Researcher: The target is a tetratricopeptide repeat-containing protein from Saccharopolyspora antimicrobica, possibly a single domain of it.

Its sequence: MQLEEVLASQLQTLGPRDPDTLATRHSLIFLRGLTGDADVAITELEELLTERIAVLGPASPVTLTTRHSLAFFRGQTGDVTGAVSELETVLAAQREIRGDRHPDTLATQQDLEYWRDLN

The starting minibinder, 74 residues long: SIKEVLEEAKEVAELLDEDEKAVVEEFIEKAEELLEGGIPSGAAAILEEAIKILIHQLTMLKKLKREKKEEGEN

The predicted pose of the binder on its target:
Amino acid sequence: MQLEEVLASQLQTLGPRDPDTLATRHSLIFLRGLTGDADVAITELEELLTERIAVLGPASPVTLTTRHSLAFFRGQTGDVTGAVSELETVLAAQREIRGDRHPDTLATQQDLEYWRDLN
Amino acid sequence: SIKEVLEEAKEVAELLDEDEKAVVEEFIEKAEELLEGGIPSGAAAILEEAIKILIHQLTMLKKLKREKKEEGEN
Repeated sequence: MQLEEVLASQLQTLGPRDPDTLATRHSLIFLRGLTGDADVAITELEELLTERIAVLGPASPVTLTTRHSLAFFRGQTGDVTGAVSELETVLAAQREIRGDRHPDTLATQQDLEYWRDLN
Repeated sequence: SIKEVLEEAKEVAELLDEDEKAVVEEFIEKAEELLEGGIPSGAAAILEEAIKILIHQLTMLKKLKREKKEEGEN
């Protein structure tokens, strides 16, 4: 698969922790999670989250985007409590860094309401 | 708009072998179904970002294939 070849090349030339390598992993996980088993996507996102925390820290925008993806797939598998927990972590960090009125903070609040009011 | 991003992804997917193109087209179809069925606004933004990253990787692959073809002609 050509996209897997891109990832393999990035692993060899850039290393497993390079931002471009991690971005390619994130896209592949999302693609596979939407077309396949969301439980596998959750496992892979947990691993990616660990790597992004180690490289960029827990409050980096990219790290928070990873938590948002994790929340989405947890909600998709019926783990609404897990989805809310991840988004509460994201919201707390966004409020600290960017404030209550930032578009990203507002979007996270809307997502929390979505999962709490679902259906 | 995310619809334009999805159309761009379809165009760039033509660069892939048929097996991988089929996977990317299935992803695009699932993305369209989610958007029509309603998804959280944060999830929609994450989906759009994932698609843009995918388009970027496919565009880089296209450039690599063109460069290899030009080098092979020399």

Where do they meet?

Modeller: On a largely helical site. The target's Leu3, Phe30, Leu31 and Leu34 offer a hydrophobic surface, with Gln2 at one end and Gln110, Asp111 and Tyr114 at the other. All structures and outcomes here are computed predictions, with nothing measured in a laboratory.

Researcher: Call the best design so far the template. What does proline in place of the binder's Ser41 do?

Modeller: Predicted affinity increases greatly, and this candidate becomes the template. Serine's hydrogen bond to target Gln110 gives way to packing against the same residue, while binder Phe27 shifts from target Leu34 toward Arg32 and Thr35. Position 41 begins helix 3, where proline's rigid ring may steady the backbone.

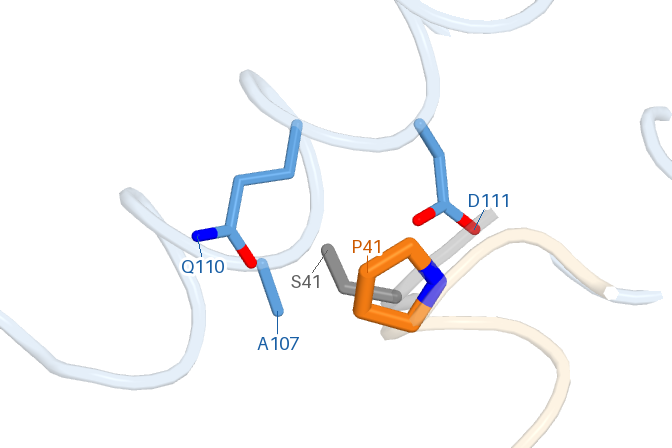
Proline in place of Ser41 near target Ala107, Gln110 and Asp111, with the old side chain gray, the new one orange and target residues blue. Dashes in these pictures mark polar contacts in a single prediction; the discussion ignores those that don't recur across predictions.

Researcher: And serine in place of Leu16?

Modeller: Predicted affinity decreases, so leucine stays. This loop residue only grazes target Gln2, and serine makes no lasting contact. Binder Glu20 also loses its hydrogen bond to the Gln2 backbone, suggesting that leucine helps position its neighbours.

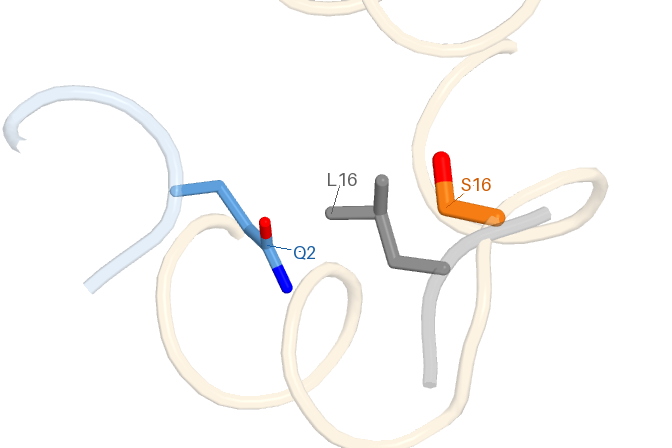
Serine in place of Leu16, with target Gln2.

Researcher: What about glutamate in place of Asp17, leucine in place of Pro40 and isoleucine in place of Ala43?

Modeller: Together they increase predicted affinity, and all are kept. Glu17 has no stable target contact. Leu40, in a loop, lies against target Phe72, Asp111, Tyr114 and Trp115, as proline does. Ile43 retains alanine's contact with Phe72 and its backbone hydrogen bond to Asp111. Larger aliphatic groups may fill this aromatic patch better, but no single mutation can be credited.

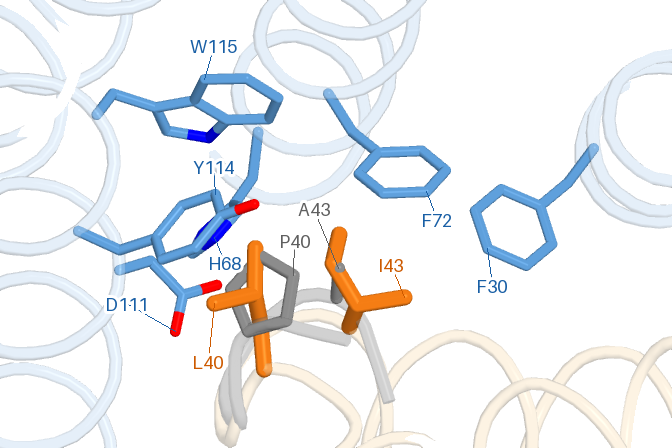
Leucine in place of Pro40 and isoleucine in place of Ala43, near target Phe72, Asp111, Tyr114 and Trp115.

Researcher: Leucine in place of both Phe27 and Ile53?

Modeller: That pair decreases predicted affinity and is dropped. On helix 2, Leu27 still meets target Leu31 and Thr35 but no longer reaches Leu3 or Arg32. On helix 3, residue 53 moves from target Ser27 to Thr24. Losing the broad ring is a plausible cause, though either mutation could be responsible.

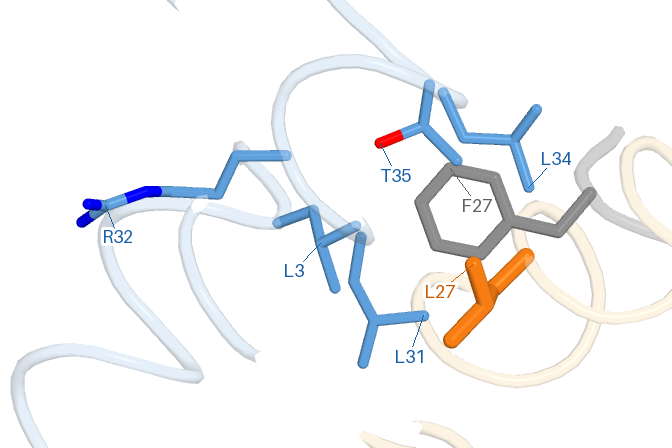
Leucine in place of Phe27, among target Leu3, Leu31, Arg32 and Thr35.

Researcher: How about aspartate in place of Leu40, arginine in place of Ile46 and phenylalanine in place of Lys65?

Modeller: Predicted affinity decreases sharply, and the template stands. The candidate cannot be placed reliably on the target, so its contacts are unknown. In the template, Leu40 rests on the aromatic patch, Ile46 sits against target Phe30, Thr65 and His68, and Lys65 skims Gln2. Burying charges at 40 and 46 would probably be costly.

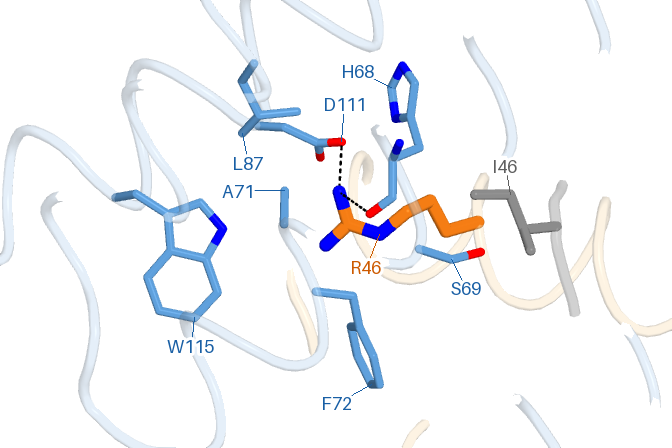
Arginine in place of Ile46, with target His68, Ser69, Phe72 and Asp111.

Researcher: Tryptophan in place of Phe27, with lysine in place of Ala44?

Modeller: Predicted affinity increases, and both enter the template. Trp27 keeps target Leu3, Leu31 and Thr35, trades Arg32 for Met1, and adds hydrogen bonds to Thr35 and the Leu31 backbone. Indole offers a wide face plus a donor that phenylalanine lacks, which may explain the gain. Neither residue at 44 holds a target contact, though lysine could help indirectly.

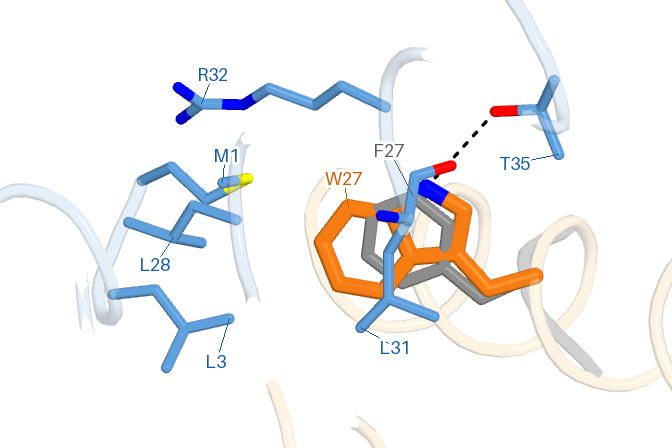
Tryptophan in place of Phe27, beside target Met1, Leu3, Leu31 and Thr35.

Researcher: What of phenylalanine in place of Trp27 and proline in place of Leu40?

Modeller: These reversions decrease predicted affinity, so neither is kept. Position 27 loses its hydrogen bonds, and position 40 loses touch with target Trp115. That fits a preference for tryptophan and leucine without separating their contributions.

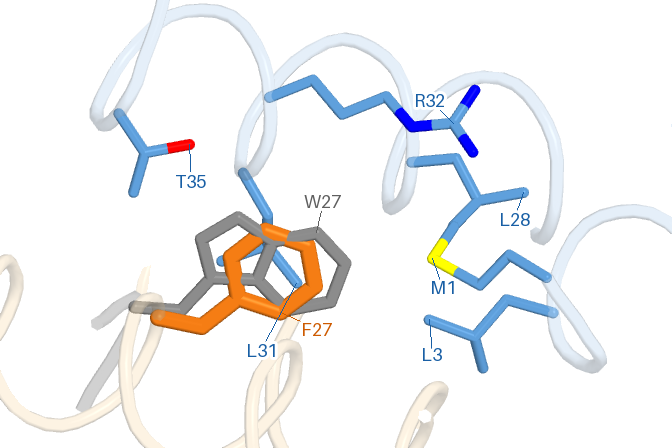
Phenylalanine in place of Trp27, beside target Leu3, Leu31, Arg32 and Thr35.

Researcher: Phenylalanine in place of Leu47?

Modeller: There is a large decrease in predicted affinity, and leucine remains. From helix 3, leucine touches target Phe30, whereas the ring also reaches Leu31 and Leu34. However, binder Leu34 parts from target Leu34, and binder Ile53 from target Ala23. The extra bulk may disturb the surrounding fit.

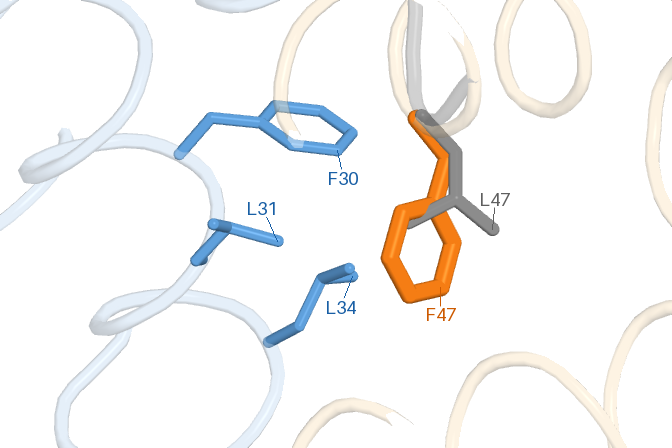
Phenylalanine in place of Leu47, with target Phe30, Leu31 and Leu34.

Researcher: Glutamine in place of Glu20, tryptophan in place of Leu40 and aspartate in place of Ala50?

Modeller: Predicted affinity decreases, leaving the template unchanged. Gln20 bonds to target Gln2 but lacks glutamate's hydrogen bonds to the backbone of Gln2 and Leu3. Trp40 finds no new partners. Asp50 gains hydrogen bonds to target His26 and Ser27 while losing Leu31. The lost backbone bonds or a charge beside the hydrophobic surface could each be to blame.

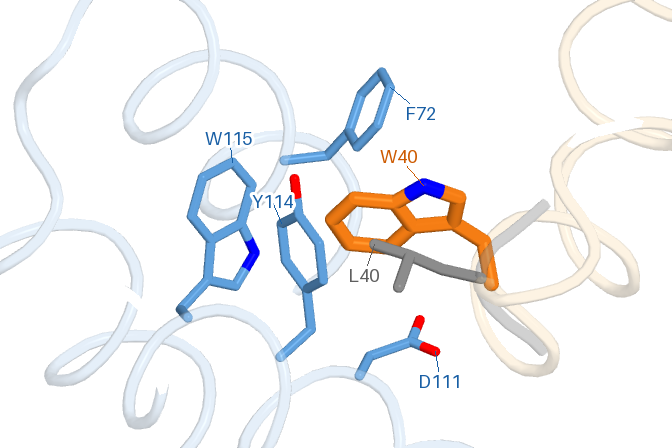
Tryptophan in place of Leu40, near target Phe72, Asp111, Tyr114 and Trp115.

Researcher: Alanine in place of Glu26?

Modeller: Predicted affinity holds about level, and glutamate stays. This helix 2 position goes from resting on target Thr35 to just brushing it, so that contact seems to matter little.

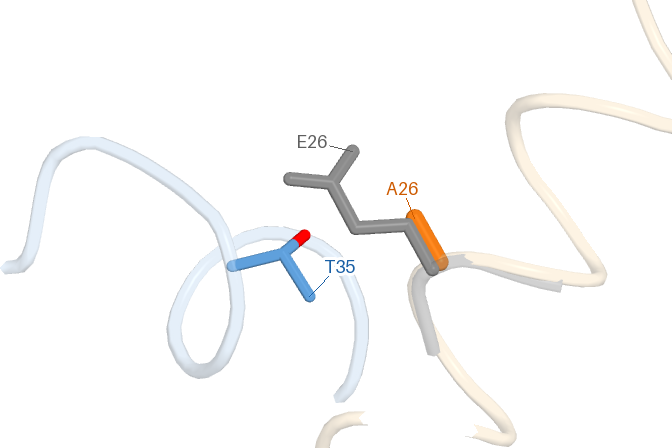
Alanine in place of Glu26, with target Thr35.

Researcher: How does arginine in place of Pro41 fare?

Modeller: It decreases predicted affinity and is set aside. Arginine keeps proline's contacts with target Ala107 and Gln110 and adds a backbone hydrogen bond to Asp111, so contacts don't explain the loss. Proline outdoing both serine and arginine suggests that backbone rigidity matters here.

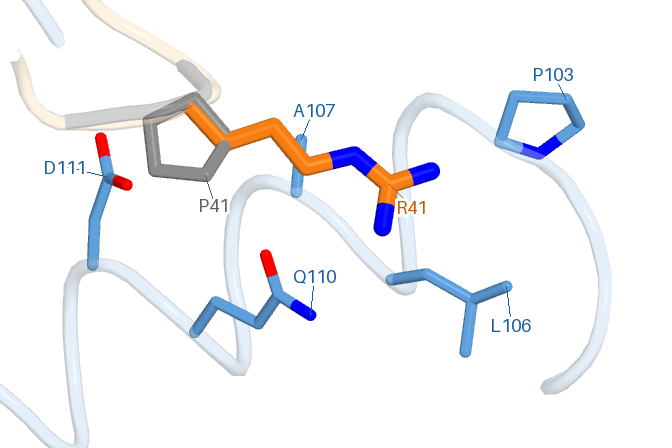
Arginine in place of Pro41, near target Ala107, Gln110 and Asp111.

Researcher: Valine in place of Leu58?

Modeller: Predicted affinity is essentially unchanged, so the template keeps leucine. The shorter side chain on helix 3 nearly loses target Leu3, but binder Ala50 gains a backbone hydrogen bond to target Ser27, and binder Ile51 meets Leu31, perhaps compensating.

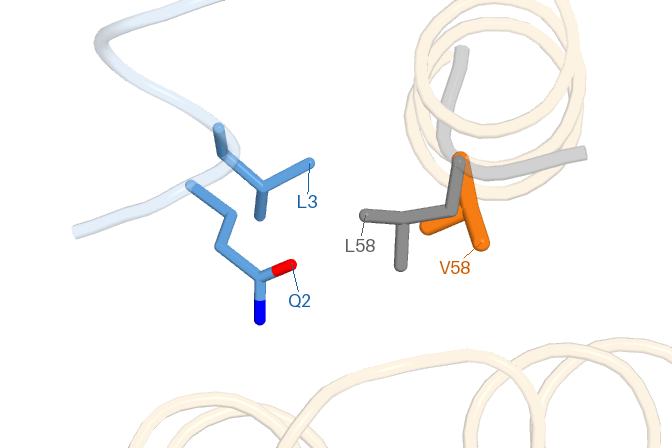
Valine in place of Leu58, with target Gln2 and Leu3.

Researcher: Aspartate in place of Glu17?

Modeller: Predicted affinity stays about the same, and Glu17 remains. Either acid only grazes target Gln2. This suggests that the earlier gain involving Glu17 comes from Leu40, Ile43 or both.

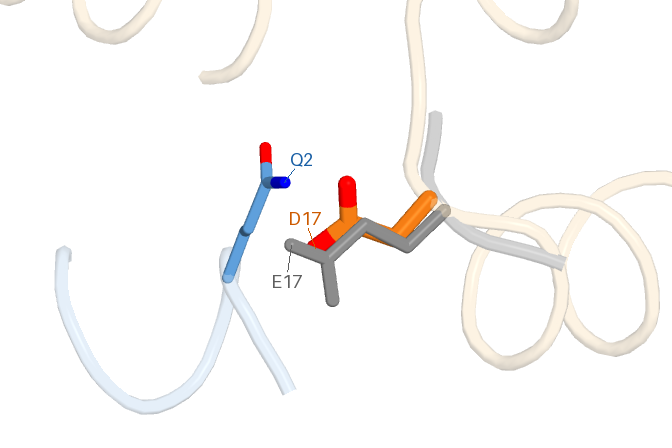
Aspartate in place of Glu17, with target Gln2.

Researcher: And phenylalanine in place of Ala9?

Modeller: Predicted affinity increases, making this the template. Neither side chain on helix 1 has a lasting target contact, but helix 3 adjusts. Binder Ala50 gains a backbone hydrogen bond to target Ser27, Ile51 takes over from Ala50 against target Leu31, and Leu54 leaves target Leu3 and replaces Ile53 against Ser27. The ring may repack the binder's core, though similar shifts accompany Val58 without benefit, so the cause is uncertain.

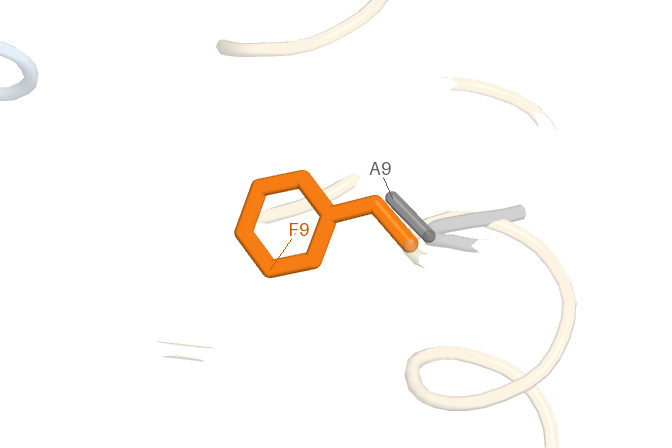
Phenylalanine in place of Ala9, with no target residue close enough to draw.

Researcher: Glutamate in place of Lys3?

Modeller: Predicted affinity hardly moves, and lysine is retained. Binder Leu16 now leans on target Gln2, but position 3, on helix 1, engages the target with neither charge.

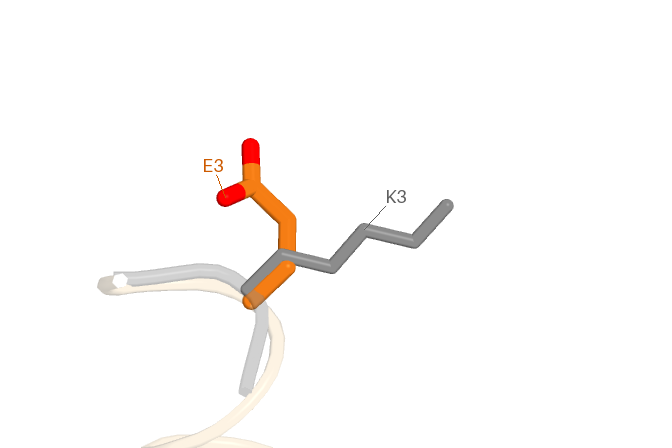
Glutamate in place of Lys3, with no target residue nearby.

Researcher: Phenylalanine in place of Leu15?

Modeller: This leaves predicted affinity much as it is, so it isn't adopted. Neither side chain at this helix 1 position settles against the target.

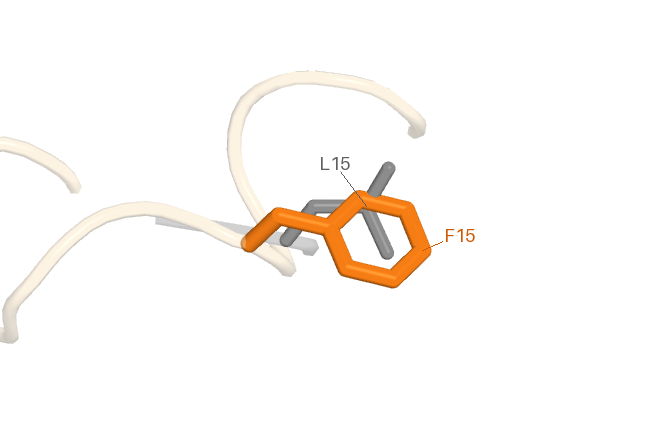
Phenylalanine in place of Leu15, with no target residue in view.

Researcher: Which design is best overall?

Modeller: The candidate carrying Phe9, Glu17, Trp27, Leu40, Pro41, Ile43 and Lys44. Its predicted affinity is far above the starting design's, and its interface is modelled with confidence.

Its sequence: SIKEVLEEFKEVAELLEEDEKAVVEEWIEKAEELLEGGILPGIKAILEEAIKILIHQLTMLKKLKREKKEEGEN

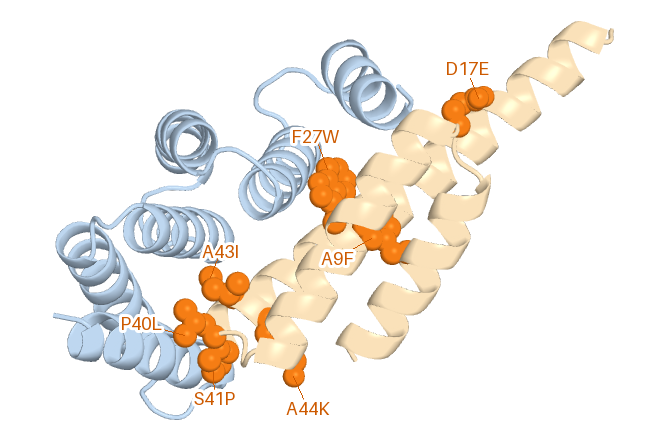
The whole final complex, with the target pale blue, the binder pale orange and side chains that differ from the start as orange spheres.

Researcher: So what does this target want from a binder?

Modeller: The predictions favor proline at binder position 41, followed by backbone hydrogen bonds from 42 and 43 to target Asp111. They favor aliphatic residues at 40 and 43 against the aromatic patch, and tryptophan at 27 to pack and hydrogen-bond near target Leu31 and Thr35, although that evidence comes from combined mutations. Binder Ile46 and Leu47 cover target Phe30, while Glu20 holds the target's N-terminal backbone. Binder Phe9 and Leu16 appear to help indirectly.

They argue against an aromatic ring at 47, serine at 16 and arginine at 41, and less certainly against charges at 40, 46 or 50 and a smaller side chain at 27. Extra contacts seem useful only when the surrounding fit survives.